# Designing a minibinder against an ESX-1 secretion-associated protein

The target is an ESX-1 secretion-associated protein from Streptacidiphilus.

Target sequence: MTDQQFEIDVPAVLNLAQDYHAEAQGLTTDAMAFGSDAARIGQAFGVLGICDGAAEQYAGLLTSALKALGIAAETLDAEAEQLGRTTQIYMENEEQTRQRFGRVHQSF

Starting binder: EEELEEFLESDALFKDLIKLFSYAIDRLEKLAKKAPKLASKRQRQRLLKLVAKLKKIAKELEKMANSDTSESERKSYLKALVKSFKDILKFVS

The predicted pose of the binder on its target:
Amino acid sequence: MTDQQFEIDVPAVLNLAQDYHAEAQGLTTDAMAFGSDAARIGQAFGVLGICDGAAEQYAGLLTSALKALGIAAETLDAEAEQLGRTTQIYMENEEQTRQRFGRVHQSF
Amino acid sequence: EEELEEFLESDALFKDLIKLFSYAIDRLEKLAKKAPKLASKRQRQRLLKLVAKLKKIAKELEKMANSDTSESERKSYLKALVKSFKDILKFVS
Repeated sequence: MTDQQFEIDVPAVLNLAQDYHAEAQGLTTDAMAFGSDAARIGQAFGVLGICDGAAEQYAGLLTSALKALGIAAETLDAEAEQLGRTTQIYMENEEQTRQRFGRVHQSF
Repeated sequence: EEELEEFLESDALFKDLIKLFSYAIDRLEKLAKKAPKLASKRQRQRLLKLVAKLKKIAKELEKMANSDTSESERKSYLKALVKSFKDILKFVS
């Protein structure tokens, strides 16, 4: 349960969100590089005339797998943004509480 | 069809693709385990659903690449894999 109690380490959560954005970008970059290699392999396969439908089947499978990885990267980015939004709401609520009831020191 | 199977088994690119899936699964699973402390229950469940879909795809890819898998089984895993890809495409929307 994401309880808004006093155990949220805001700097740690924001750093985690940044790490997830970086990981999503790394995954996207690696998937794009892999997709470029796969396209060259499919092109060479068709040039050699090795199989009637094998090159298309191979390219389709790789394309679908790369789309799945892209979805994973997009989901990572979305969840990182949600962590950021949740943290902002928490910080705004804590600042408002501090202004009304004095200073409150909580774990980060 | 034998050529396609041999190509899939020996293709270093498929091996690297499976490693990328394992990387994504590992990172997403670690995030999902942290979600009860950092985010809503809904966010955790969404990540767990994504992890489950990726694990299914990775398992089917590994089975298709396995040299011990029969031709009949490979066709079954390919059909399941296509279905799994369609399923994860819905996850984004």

All structures and binding outcomes here are computed predictions, not measurements.

## Round 1: E3G+F7V+L20T

Q: Is the E3G+F7V+L20T version predicted to bind better than the starting binder, our first reference?

A: No, it is a poorer binder in the prediction, and the reference stays. All three swaps lie in the binder's first helix. Neither design can be placed reliably on the target, so contacts cannot explain the difference.

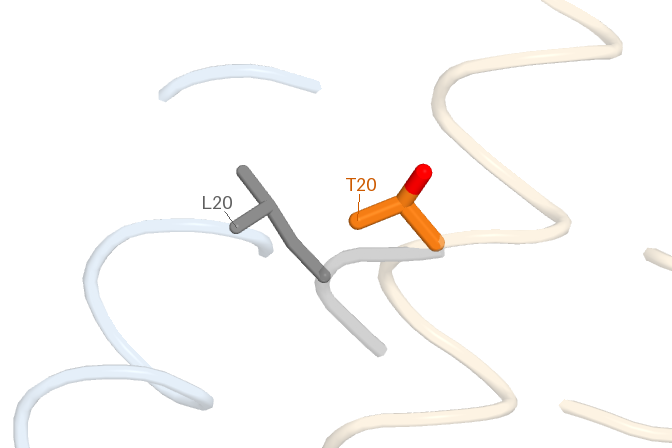
L20T, with the old side chain gray and the new one orange; target residues, blue in close-ups, are too distant to appear. Dashes in these pictures mark polar contacts in a single prediction; the text goes by what most predictions agree on, which may be fewer bonds.

## Round 2: L17F+L38I

Q: Does L17F+L38I tend to improve or spoil predicted binding?

A: It improves it, and this design becomes the reference. The binder now has a well-defined placement. Its F17, in helix 1, lies against target F34, L62, A65, L66 and L69, while its loop residue I38 meets target I8, V13, T86 and Y90. Both side chains plausibly suit these mostly hydrophobic patches, but neither swap can take sole credit.

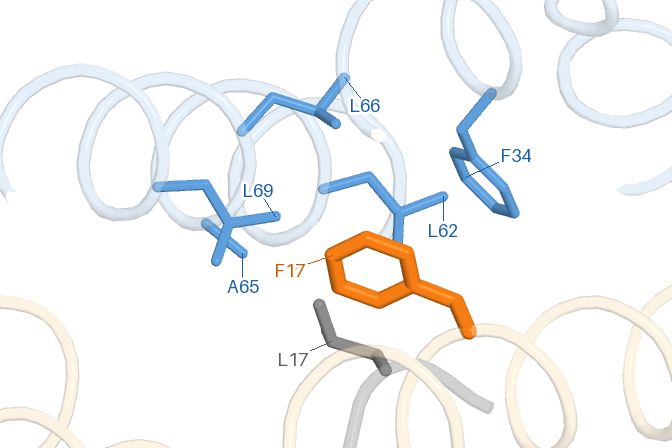
L17F among target F34, L62, A65, L66 and L69.

## Round 3: F85L

Q: Is F85L predicted to be affinity-enhancing, affinity-reducing or affinity-neutral?

A: Strongly affinity-reducing in the model, so it is dropped. Binder F85, in helix 3, rests on target S64 and A65; with leucine, the binder has no reliable placement. A broad ring probably covers these small residues better than leucine can.

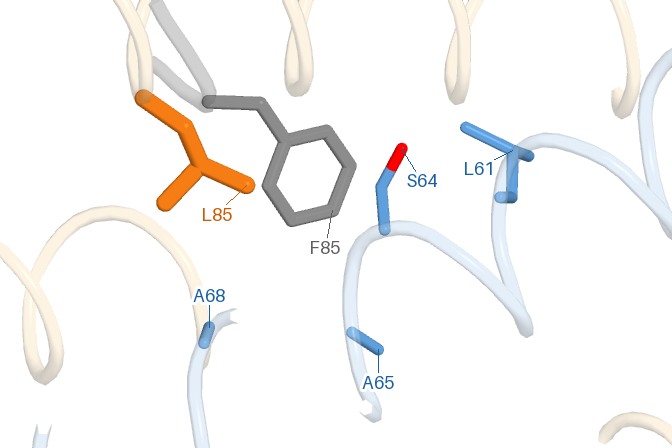
F85L beside target L61, S64, A65 and A68.

## Round 4: F17S+L20N

Q: Is F17S+L20N expected to make a weaker binder?

A: Yes, a far weaker one is predicted, and the reference stays. In helix 1, binder F17 fills the patch around target F34 and L66, while binder L20 has no consistent partner. The polar variant has no dependable placement. Losing the ring is the likelier cause, though the swaps are not separated.

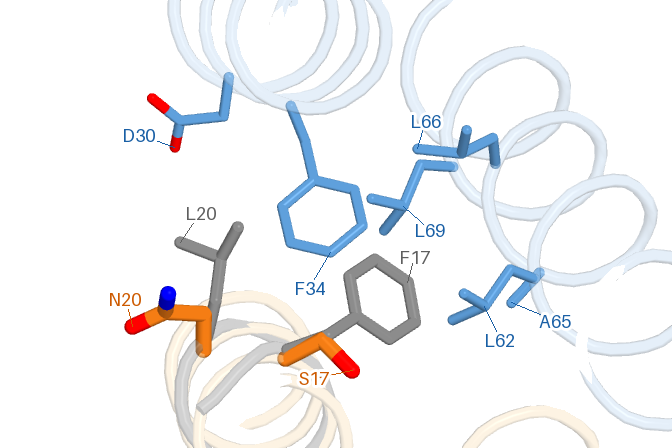
F17S+L20N near target D30, F34, L62, A65, L66 and L69.

## Round 5: V92N

Q: Is the V92N version predicted to bind better than the reference?

A: Yes, it is modelled as a far better binder and becomes the reference. In the binder's C-terminal loop, V92 leans on target I71, whereas N92 hydrogen-bonds to target E74 and T75. Binder F91 also takes over from binder I88 against target I71. The amide appears to add polar anchoring while a neighbor keeps the hydrophobic spot covered.

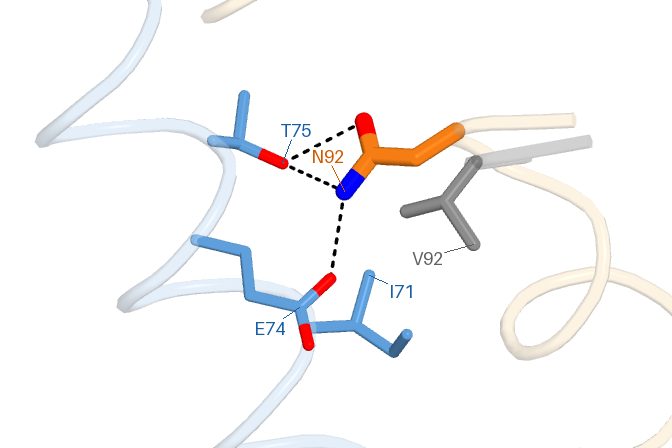
V92N with target I71, E74 and T75.

## Round 6: F7V+D16L+S40P

Q: Does F7V+D16L+S40P improve or spoil modelled binding?

A: It spoils it badly and is discarded. In binder helix 1, position 7 loses its light touch on target A54 and Y58, while L16 sits more firmly on target F34. Binder P40, in the loop, grazes target T86, and binder Q43 loses its hydrogen bond to the backbone of target E79. The extra packing apparently does not offset the other changes.

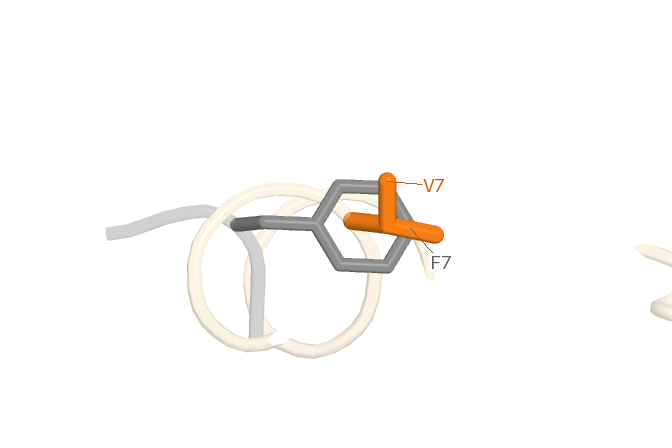
F7V, with no target residue near enough to draw.

## Round 7: E1N

Q: How would you categorize the predicted effect of E1N on affinity?

A: About neutral, so the reference keeps E1. Neither side chain at the binder's N-terminus holds a steady contact with the target, which probably explains the indifference.

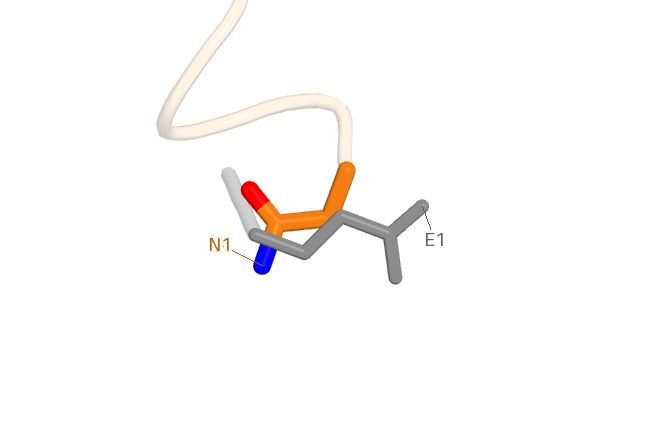
E1N, with no target residue in drawing range.

## Round 8: E2K+L20T

Q: Does E2K+L20T weaken predicted binding?

A: Yes, greatly, and both helix 1 swaps are dropped. Binder position 2 has no lasting contact either way. Binder L20, which in this reference meets target D30 and F34, keeps only F34 as threonine. Binder L13 also leaves target F34, and binder Q43 loses its bond to the backbone of target E79. A shorter, more polar residue may loosen this part of the helix, though E2K could contribute.

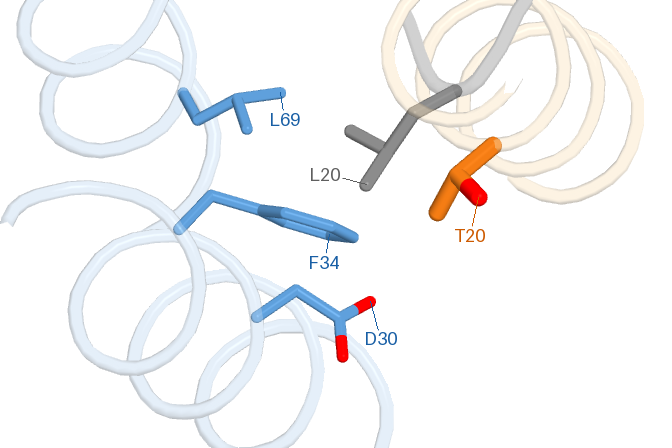
L20T near target D30, F34 and L69.

## Round 9: E6R+A12E+F85L

Q: Is the E6R+A12E+F85L version computed to be a better binder than the reference?

A: No, it is computed to be far poorer and is set aside. In the reference, binder E6 lies against target F45, L48 and I50, binder A12 has no regular partner, and binder F85 covers target S64 and A65. The variant cannot be positioned with confidence. F85L does that alone, so little is learned about the two helix 1 swaps.

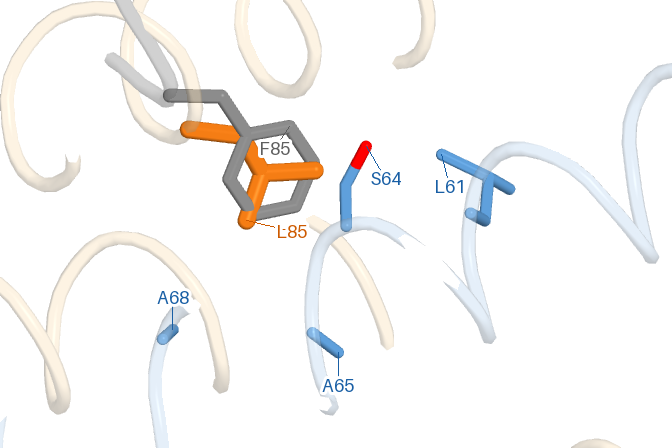
F85L with target L61, S64, A65 and A68.

## Round 10: K34E+K37I

Q: Is K34E+K37I expected to improve or spoil binding?

A: It is expected to spoil it severely, so the reference stands. Binder K34, late in helix 1, rests on target L16, and binder K37, in the loop, on target F6. Neither replacement holds a contact. Neighboring residues gain some packing, but binder P36 leaves target V13 and L83, and binder L31 loses its backbone hydrogen bond to target Y20. The long lysines may help seat this corner.

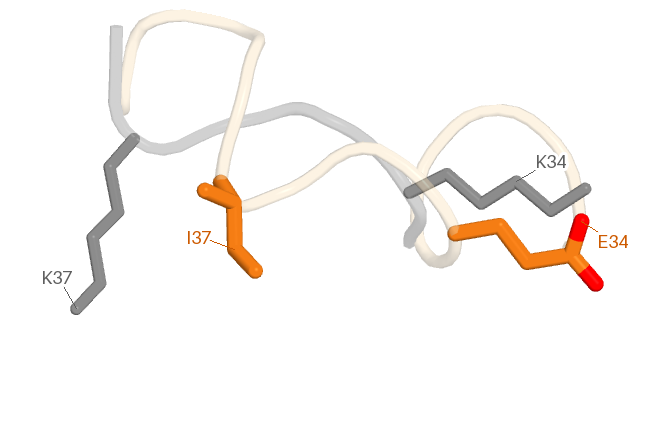
K34E+K37I, with no target residue close enough to show.

## Round 11: F14I+A24F+R27E

Q: Is F14I+A24F+R27E modelled as affinity-enhancing, affinity-reducing or affinity-neutral?

A: It is modelled as sharply affinity-reducing and is not kept. Along helix 1, binder F14 meets target Y58, L61 and L62; binder A24 brushes target E23, L27 and L69; and binder R27 forms salt bridges with target E23 and D30. The variant has no trustworthy placement. Lost aromatic packing, crowding and charge repulsion are all plausible causes.

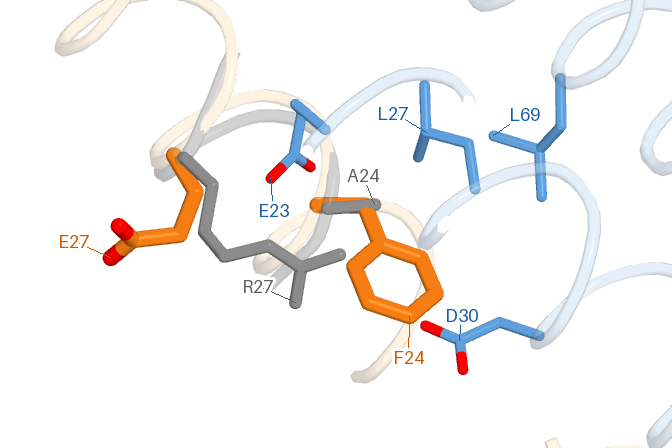
A24F+R27E near target E23, L27, D30 and L69.

## Round 12: L13N+L31E

Q: Does L13N+L31E make a weaker binder in the model?

A: Yes, predicted binding is much weaker, and both helix 1 leucines stay. Binder L13 contacts target F34, A38, I41 and L62, but asparagine retains only I41. Binder L31 lies across target D19, Y20 and E23; glutamate keeps the backbone bond to Y20 but brings negative charge close to both acids. Lost hydrophobic cover and repulsion probably both matter.

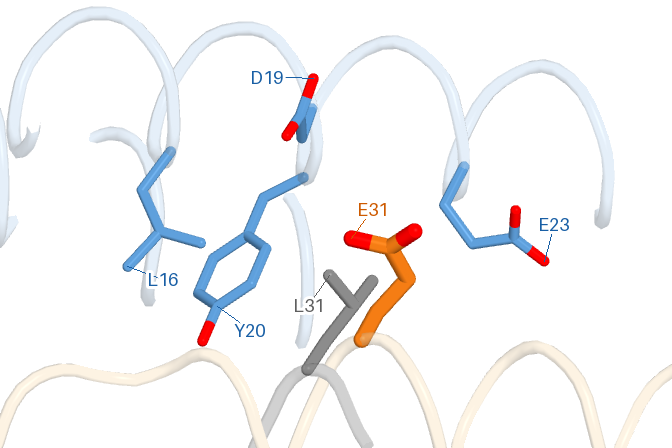
L31E beside target L16, D19, Y20 and E23.

## Round 13: F21W

Q: Is the F21W version predicted to outdo the reference?

A: No, it is a far poorer binder by prediction, so F21 remains in helix 1. Phenylalanine contacts target L69, and tryptophan adds target A65 and A68. Binder F85 gains contacts too, yet binder F14 and F17 lose target L62, and F17 also loses target L66. The larger ring seems to push its neighbors off their patch, so new contacts need not mean a better fit.

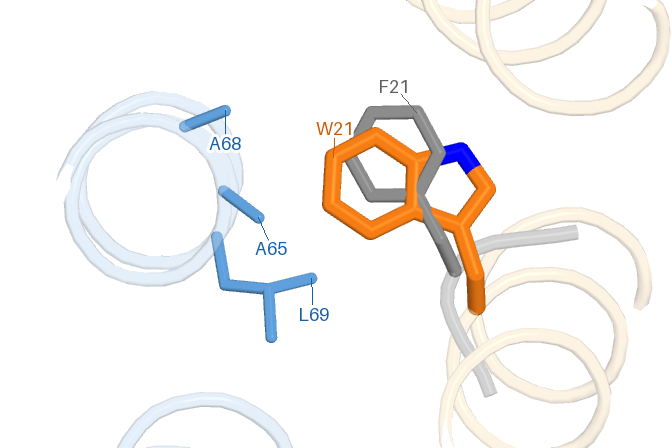
F21W against target A65, A68 and L69.

## Round 14: E6K+D11P+K37N

Q: Does E6K+D11P+K37N tend to improve or spoil computed binding?

A: It spoils it, and the reference is unchanged. Binder position 6 loses target F45, L48 and I50, and loop position 37 loses target F6. Binder P11 grazes target Y58 as aspartate does, though proline may strain helix 1. Farther away, binder N92 loses its hydrogen bond to target E74. No single swap can be blamed.

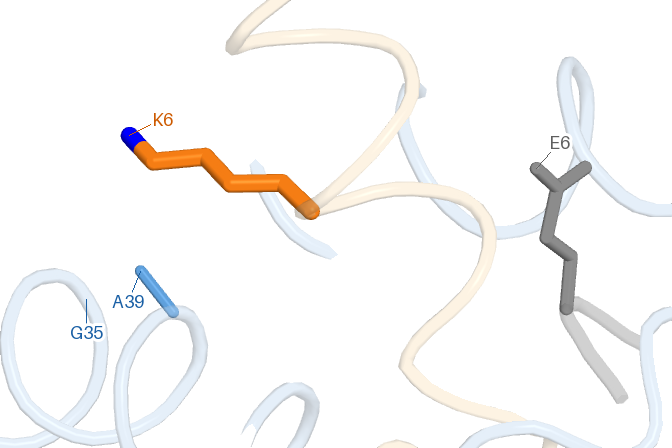
E6K with target G35 and A39.

## Round 15: E3I+R74F

Q: In predicted affinity, is E3I+R74F enhancing, reducing or neutral?

A: Strongly reducing, so it is dropped. Binder position 3, in helix 1, shifts from target I50 to L48. Binder F74, in helix 3, reaches target Y58, where arginine has no stable contact. Binder N92 loses its bond to target E74, but these changes do not clearly explain so large a decline.

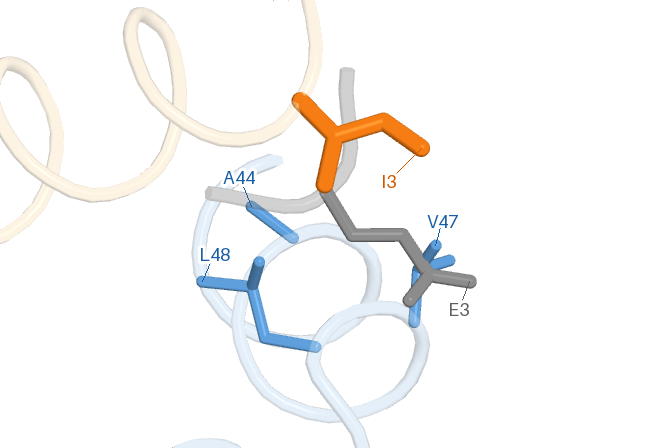
E3I near target A44, V47 and L48.

## Round 16: E9Y+I38V+L89V

Q: Is binding predicted to weaken with E9Y+I38V+L89V?

A: Yes, by a wide margin, and the reference holds. Binder V38 contacts only target Q4, giving up isoleucine's patch of target I8, V13, T86 and Y90. Binder position 9, in helix 1, loses a faint contact with target I41. In helix 3, binder L89 rests on target K67, while valine only skims K67 and I71. A less well seated loop may contribute.

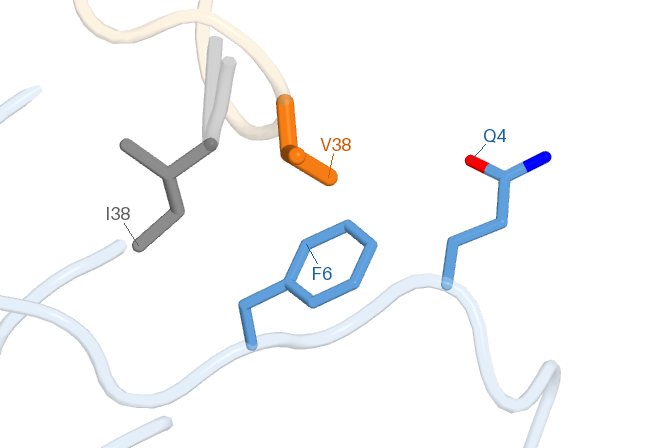
I38V near target Q4 and F6.

## Round 17: F17L+I38T+L89V

Q: Is the F17L+I38T+L89V version expected to bind better than the reference?

A: No, it is expected to bind more poorly and is discarded. Binder L17 keeps most of the ring's partners but misses target L69. Binder T38 only brushes target E7, I8 and V13, and binder V89 again skims target K67 and I71. Smaller side chains probably thin the packing, despite a new salt bridge from binder K34 to target D19.

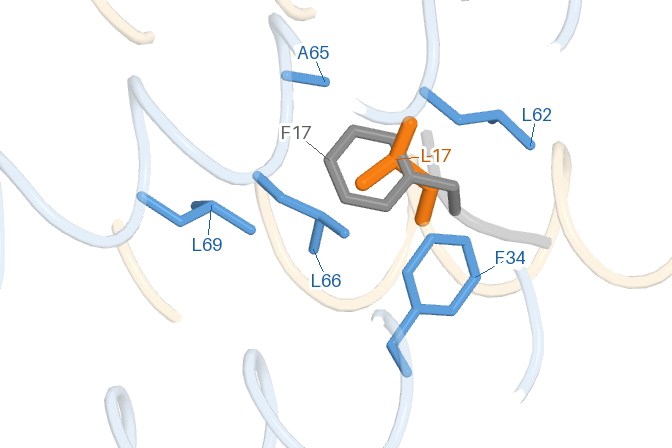
F17L among target F34, L62, A65, L66 and L69.

## Round 18: E6R+Q43T+L89A

Q: Does E6R+Q43T+L89A improve or spoil predicted binding?

A: It improves it, and this design becomes the reference. In helix 2, binder T43 keeps a hydrogen bond to target E79 and packing against E79 and L83. It gives up glutamine's bond to the E79 backbone and exchanges target Q82 for Y20. Binder L47 gains target L76, and binder A39 replaces I38 against target I8. Binder R6 and A89 lose their predecessors' packing, merely grazing target A44 and I71, respectively. Better seating of helix 2 is a possible explanation, but no swap is isolated.

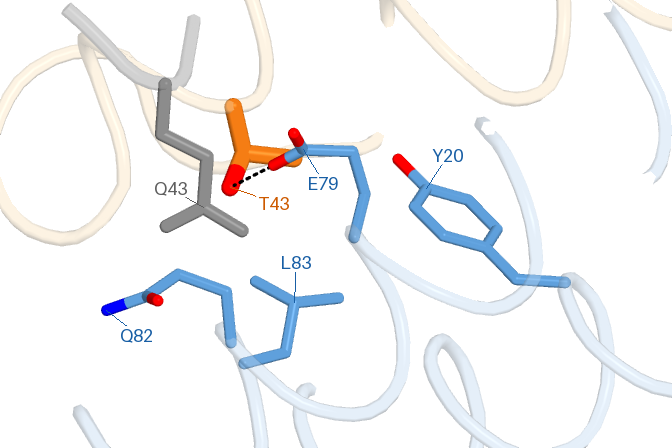
Q43T with target Y20, E79, Q82 and L83.

## What the predictions favor

The best design carries E6R+L17F+L38I+Q43T+L89A+V92N and is predicted to bind far better than the start.

Final binder: EEELERFLESDALFKDFIKLFSYAIDRLEKLAKKAPKIASKRTRQRLLKLVAKLKKIAKELEKMANSDTSESERKSYLKALVKSFKDIAKFNS

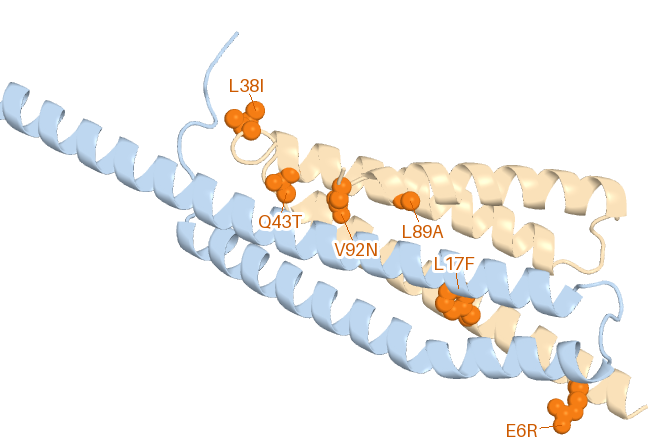
The final complex, with the target pale blue, the binder pale orange and side chains that differ from the start as orange spheres.

The predictions favor a hydrophobic binder face with carefully sized aromatic rings. Binder F17 covers target F34, L62, A65, L66 and L69, flanked by binder L13, F14 and L20. Single swaps give the clearest evidence: phenylalanine is much preferred to tryptophan at binder position 21 and to leucine at 85.

Around this face, the models favor polar partners for the target's polar residues. Asparagine at binder position 92, bonded to target T75 in the final complex, is the only individually demonstrated gain. Binder R27 pairs with target E23, and binder T43 and R46 with target E79. Grouped swaps more tentatively support keeping binder L31, K34 and I38.

The predictions argue against acidic side chains at binder positions 27, 31 and 34, and small polar ones at 13, 17 and 20, although these all come from combined swaps. They also disfavor extra bulk that gains its own contacts at the expense of neighboring packing.